# Side-chain chemistry of a minibinder against electron transfer flavoprotein subunit alpha

This site asks a binder to cover exposed leucine, methionine and phenylalanine side chains while accommodating the charged and polar groups among them. It lies on helices and an adjoining loop of electron transfer flavoprotein subunit alpha from Pseudomonadota, and the binder is a helical protein of 93 residues. All structures and binding changes here are computed predictions, not experimental observations.

Target sequence: MSNTQKTILVIAQHNKPEALRMATGLTLLDDEVRVAVLGELGDDQDTLMQMEALEFAEAPVESIAAETDEGMGRLADAIIGADAVYVI

Starting binder: SKTLAKILANVVKALKKNKNDLEKGLKLAITFLEAAIPKVDKEVAKKLDKIIKKIEKVKPDEKDIKKLIEELKKLAIKEAGEDEEEIVNLLNN

Here is the predicted structure of the unmutated complex.
């Protein structure tokens, strides 16, 4: 048993449906999961179901406008705060 | 295994929390299980696949969902081993 929970950041950039599926699966394990979405999510059923699962698992999902100074700062903070980062 | 037990407990939680939309609860259960398969070893993945196939046959009615929940709870406790107390807490949450 780990005495220290790790934070995993999943950055949804290029393949957003796959990023959400990875994040959803990770919520079932011991570590904290956070998601940063760069840009917009689709409204297809798979995306909607993954968002429902992430909401149920209480995994924060943050939309970040990385082209702005504020958004880049928020993304940097999220990366610095994570123990592992996956870009998908 | 502890991993399987936790996965099952979270699936039970999803089913119990969606009592007002049983079809959504079943879909969430499958969504979580499918997402977990690439994250676990092959032996656990095979068990999850069997559970997915069982859930796909469950009707979205109260009687069948309650039966599924009890079956999944029993399996989660069986898989918990030394972690039974943690798993029971998850199941009762």

Each mutant is made from, and compared with, the best design so far, called the incumbent.

## A14V/D64E

The binder double mutant A14V/D64E ranks about level with the starting design, which remains the incumbent. On helix 1, valine rests against target F56 as alanine does, while position 64, on helix 4, makes no lasting target contact with either acid. Binder K39 gains a contact with target M22, to no evident benefit.

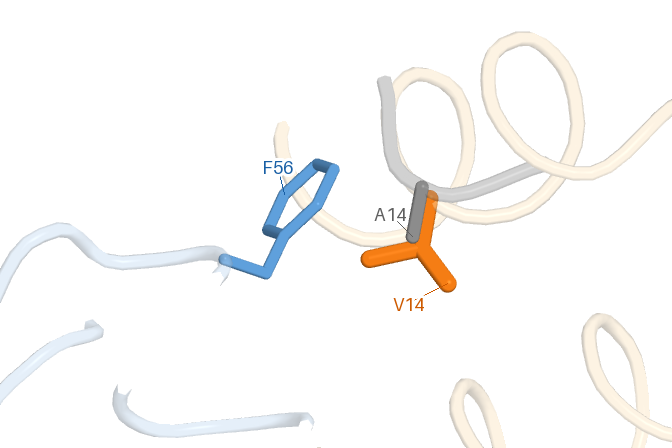
A14V beside target F56, with the old side chain in gray, the new one in orange and the target in blue. The close-ups each come from a single predicted structure, whose polar contacts are dashed; some don't hold up in repeat predictions, and the text doesn't count them.

## K6R

K6R is expected neither to help nor to hurt and is not kept. Binder K6, on helix 1, forms a salt bridge with target D30. Arginine retains the positive charge, but the mutant cannot be placed reliably, so the bridge's fate is unknown.

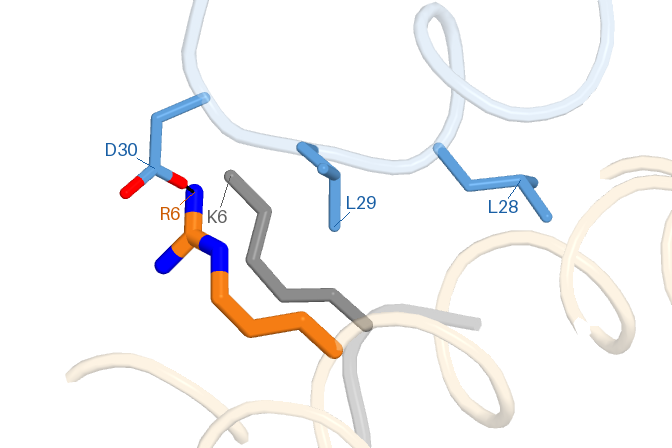
K6R near target L28, L29 and D30.

## K6P

Proline at the same position also leaves the ranking essentially unchanged and is set aside. It cannot pair with target D30 and tends to disturb helices. The binding geometry is uncertain, and contacts do not explain this tolerance.

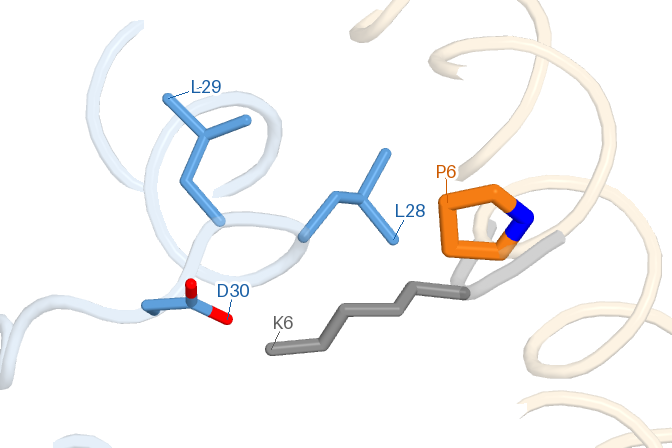
K6P with target L28, L29 and D30.

## A35L

A35L is expected to reduce affinity, so the incumbent stands. Binder A35, on helix 2, lies against target T24, near the polar R21 and Q50. The mutant has no dependable docked structure, but a bulky hydrocarbon may fit this spot poorly.

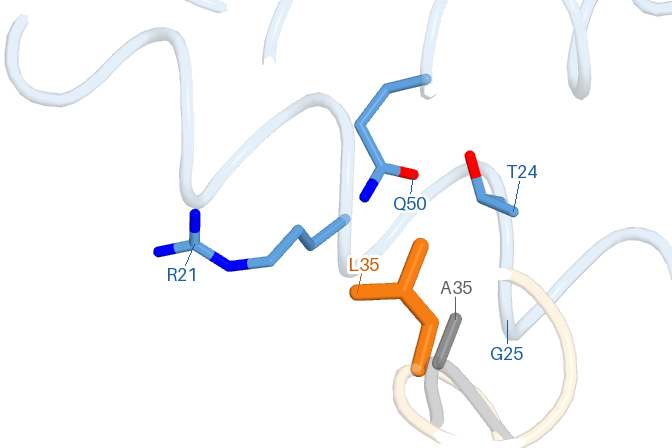
A35L, superimposed on the earlier design's pose, with target R21, T24, G25 and Q50.

## A14R/A35F

A14R/A35F ranks worse and is dropped. Large side chains replace the binder alanines that touch target F56 and T24, respectively, and the placement becomes uncertain. Crowding is plausible at either position, but neither mutation can be blamed individually.

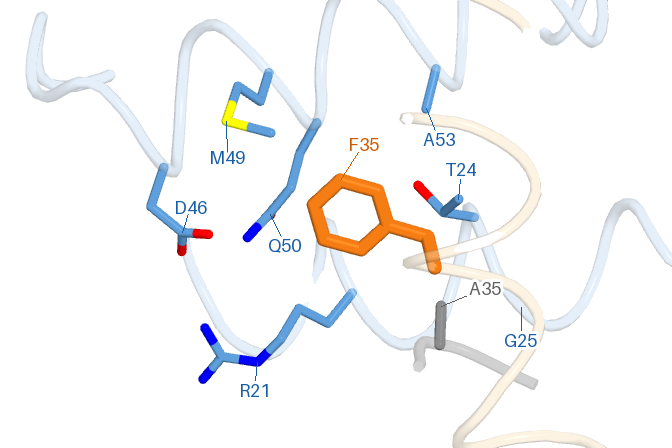
A35F among target residues including R21, T24, M49 and Q50.

## K6S

No appreciable change in affinity is expected from K6S, and lysine stays. Serine gives up the salt bridge to target D30 and finds no stable partner. Together with the arginine and proline mutants, this suggests that the bridge contributes little, as is common for solvent-exposed ion pairs.

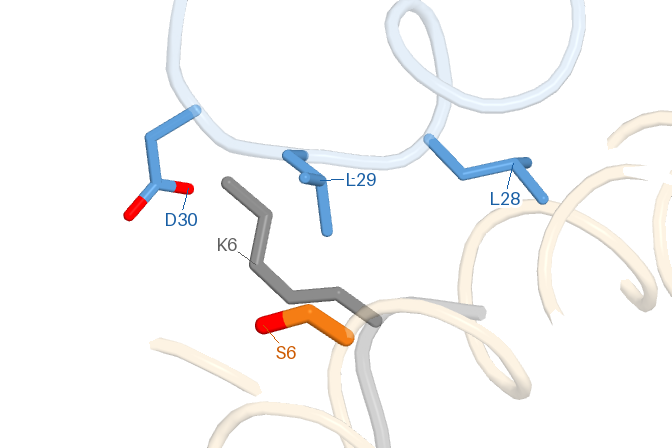
K6S next to target L28, L29 and D30.

## A35D

A35D is expected to enhance affinity and becomes the incumbent. Aspartate keeps alanine's contact with target T24, adds packing against target R21 and hydrogen-bonds to target Q50. Binder K39 also reaches target M22. A short carboxylate appears to suit this polar spot better than leucine does, perhaps aided by the arginine's positive charge, although no salt bridge is modelled.

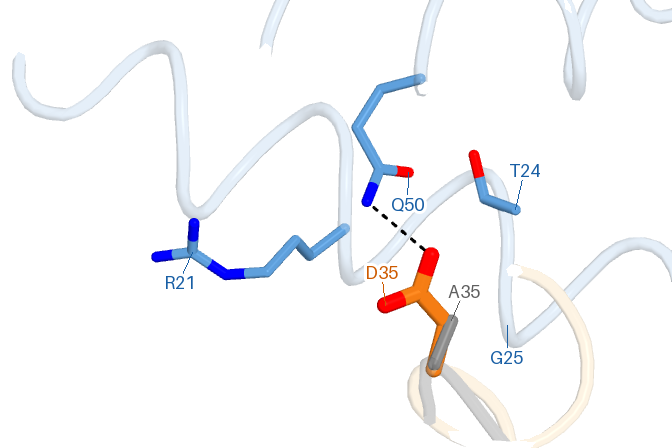
A35D with target R21, T24, G25 and Q50.

## K24E

K24E ranks far worse than the new incumbent and is rejected. Binder K24, on helix 2, forms a salt bridge with target E52, and the mutant yields no trustworthy pose. Charge reversal presumably removes that attraction and may add repulsion.

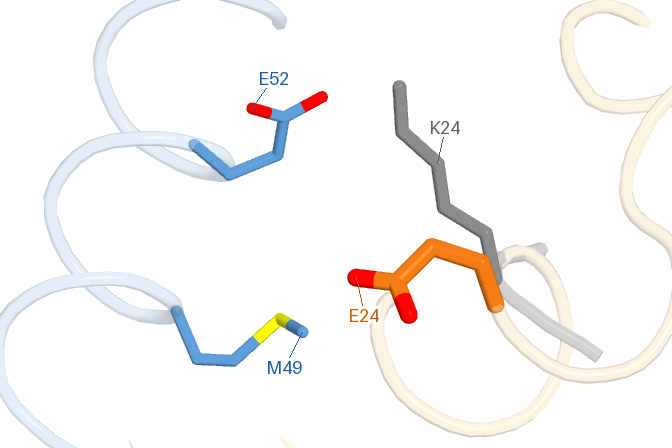
K24E, overlaid on the earlier design's pose, near target M49 and E52.

## A14L

A14L is expected to hurt substantially, so alanine is retained. Binder A14 sits against target F56, whereas the leucine mutant cannot be docked with confidence. Since valine is tolerated in A14V/D64E, the likely problem is leucine's longer reach in a tight space.

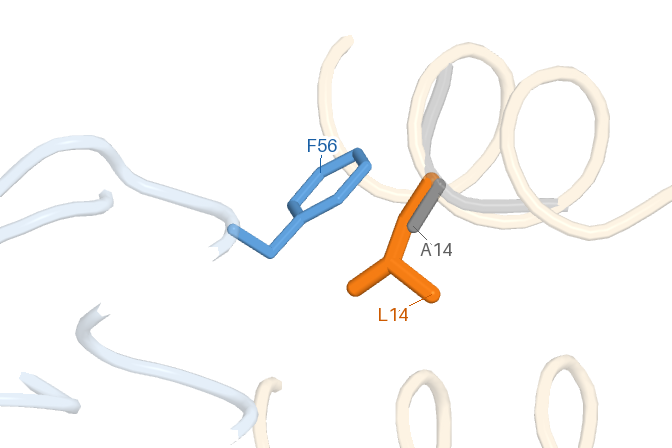
A14L, superimposed on the earlier design's pose, beside target F56.

## D35E

A large reduction in affinity is expected from D35E, which is discarded. Binder D35 touches target R21 and T24 and hydrogen-bonds to Q50, but the glutamate mutant has no reliable placement. Charge is conserved, so the extra methylene probably puts the carboxylate out of position or crowds the site.

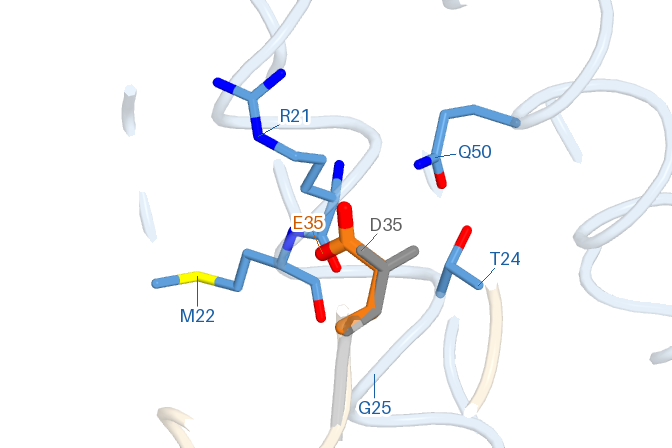
D35E, overlaid on the earlier design's pose, with target R21, M22, T24, G25 and Q50.

## K39I

K39I ranks far better and takes over as the incumbent. On helix 2, the binder's lysine lies against target M22 and L26. Isoleucine keeps L26 and exchanges M22 for G25 and L29. A compact, branched hydrocarbon plausibly covers this nonpolar patch better than a flexible side chain whose charged tip needs water.

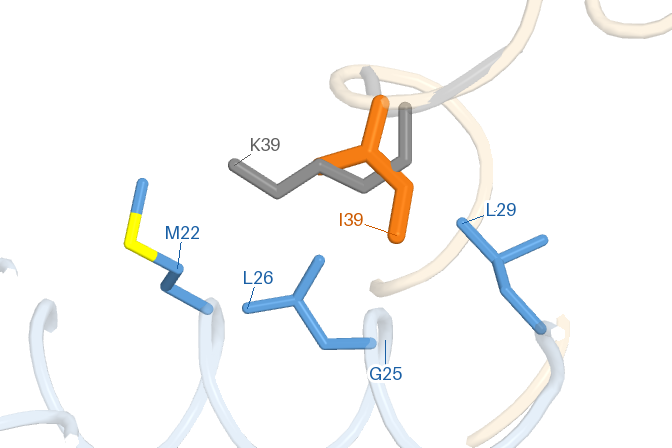
K39I with target M22, G25, L26 and L29.

## F32Q

F32Q is expected to hurt and is not carried forward. Binder F32, on helix 2, spans target T24, L28, A53, F56 and A57, whereas glutamine keeps only L28. The aromatic ring appears to fill a largely hydrophobic hollow that a narrower, polar side chain leaves uncovered.

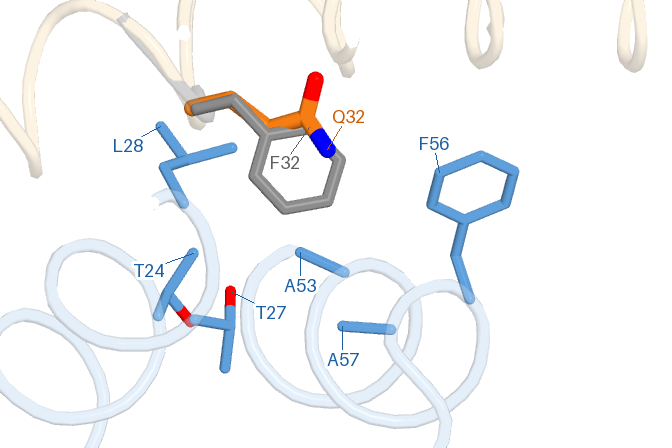
F32Q among target T24, T27, L28, A53, F56 and A57.

## D35T

With D35T the design ranks worse, and aspartate stays. Threonine still touches target R21 and T24, but its hydrogen bond goes to the backbone of target G25 instead of to Q50. Being small and polar seems insufficient: the charge, the Q50 bond or both may matter.

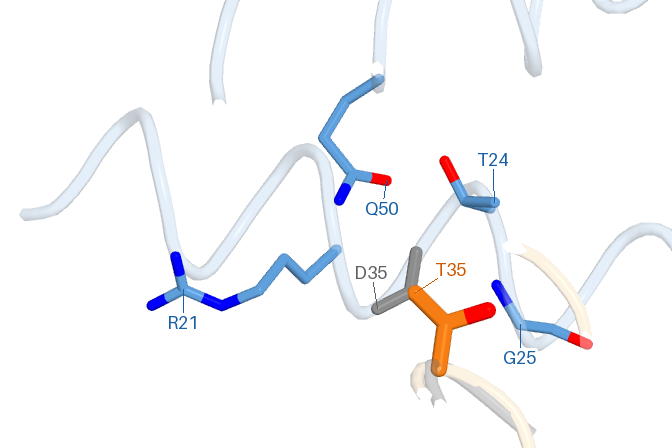
D35T with target R21, T24, G25 and Q50.

## K13E/A14V

K13E/A14V is expected to help, and both helix 1 mutations enter the incumbent. Binder K13 lies against target F56, which glutamate only grazes, while valine maintains alanine's contact with that ring. These contacts do not explain the gain. A14V is neutral alongside D64E in an earlier background, but neither mutation is tested alone, so the credit belongs to the pair.

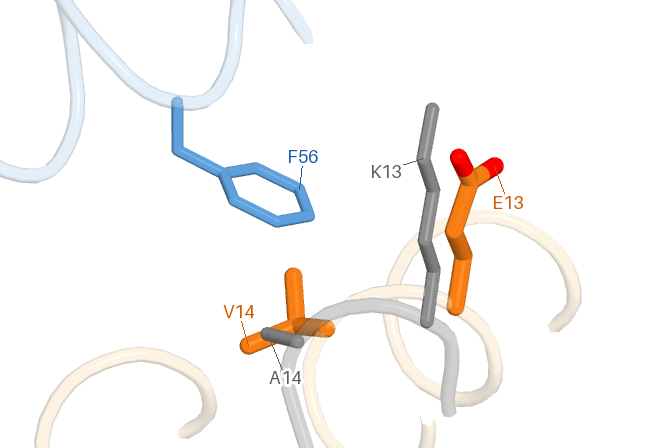
K13E and A14V beside target F56.

## I77L

I77L ranks about the same as the incumbent and is not adopted. Neither isomer at this helix 4 position holds a contact with the target, consistent with a conservative exchange away from the interface.

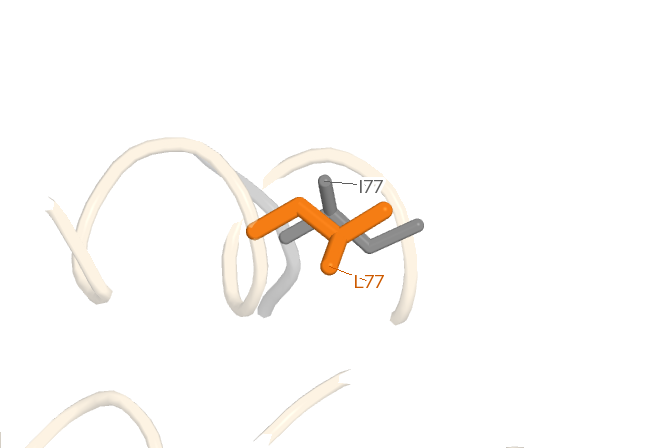
I77L, with no target residue close enough to be drawn.

## D64A

Affinity is expected to stay much the same with D64A, so the incumbent is unchanged. Neither aspartate nor alanine engages the target from this part of helix 4, and the binder's charge here appears dispensable.

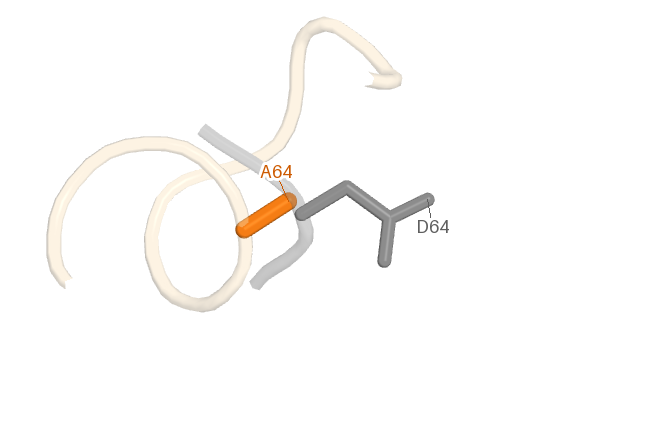
D64A, with no target residue near enough to show.

## A36G

A36G ranks better and becomes the incumbent. Alanine and glycine alike only brush target G25 and L28 from helix 2. Elsewhere, binder E13 settles against target F56 and the contact of binder I39 with target L29 firms up, while binder N10 loses a hydrogen bond to the backbone of target L28. Removing the methyl group may let the helix seat slightly differently, although the local contacts do not establish this.

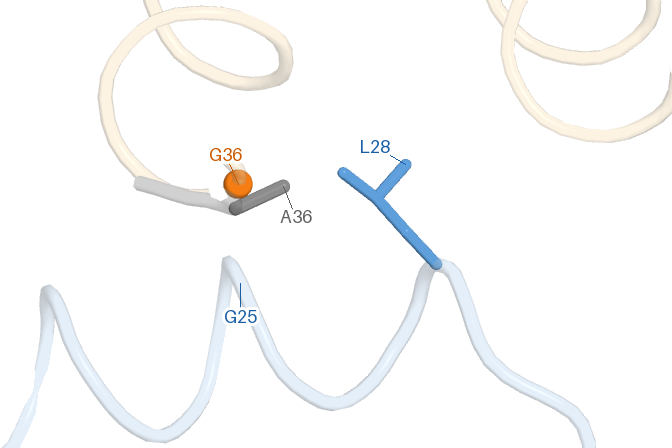
A36G facing target G25 and L28.

## K24L

K24L is expected to reduce affinity sharply and is rejected. Leucine cannot reproduce binder K24's salt bridge with target E52, and the mutant's placement is unresolved. Because neutral and acidic replacements both fare much worse, losing the lysine itself seems costly even without added repulsion.

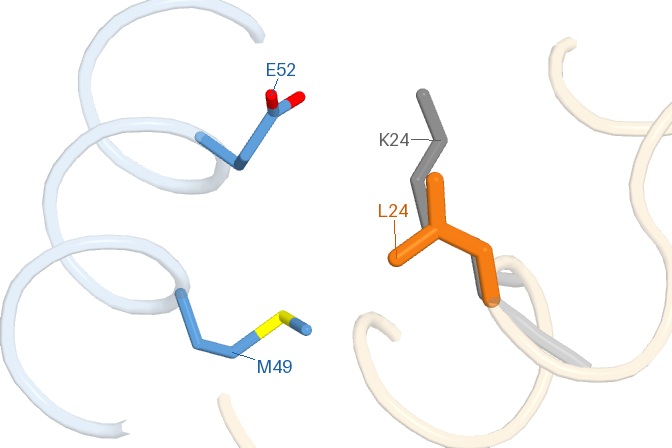
K24L, superimposed on the earlier design's pose, near target M49 and E52.

## The resulting design

The best design overall carries K13E/A14V/D35D's neighbouring changes on two helices: K13E/A14V on helix 1 and A35D/A36G/K39I on helix 2. It ranks far better than the start, and its interface is predicted with confidence.

Final binder: SKTLAKILANVVEVLKKNKNDLEKGLKLAITFLEDGIPIVDKEVAKKLDKIIKKIEKVKPDEKDIKKLIEELKKLAIKEAGEDEEEIVNLLNN

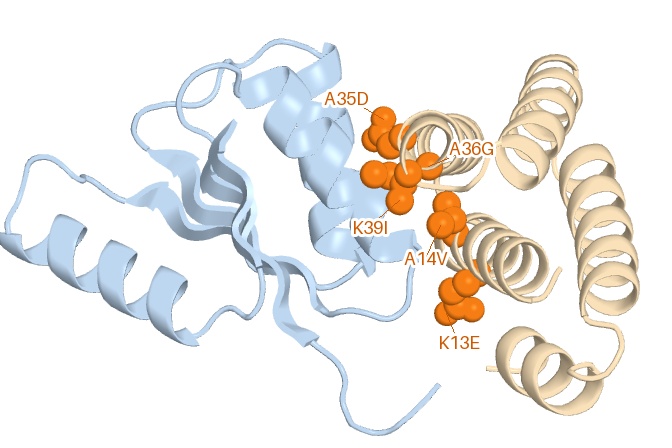
The final complex, with the target in pale blue, the binder in pale orange and side chains that differ from the start as orange spheres.

## What the predictions favor

Binder helix 2 carries most of the interface. The predictions favor lysine at 24 to pair with target E52, and phenylalanine at 32 to fill the hollow formed by target T24, L28, A53, F56 and A57. They favor aspartate at 35, beside target R21 and Q50, glycine at 36, and a branched hydrophobic isoleucine at 39 against target G25, L26 and L29. Binder K27, L28 and T31 cover target M49, but their preferences are untested.

On helix 1, binder I7 and N10 meet target L28, while E13, V14 and K17 surround target F56. Position 14 appears to need a small side chain, and E13 with V14 is favored as a pair. The salt bridge from binder K6 to target D30 seems optional, and the changes tried at binder positions 64 and 77 make little difference.

The predictions argue against an acidic or hydrophobic replacement of binder K24, leucine at 14 and glutamine at 32. At 35 they disfavor leucine, threonine and even glutamate, which suggests that this polar spot requires the right length as well as the right charge.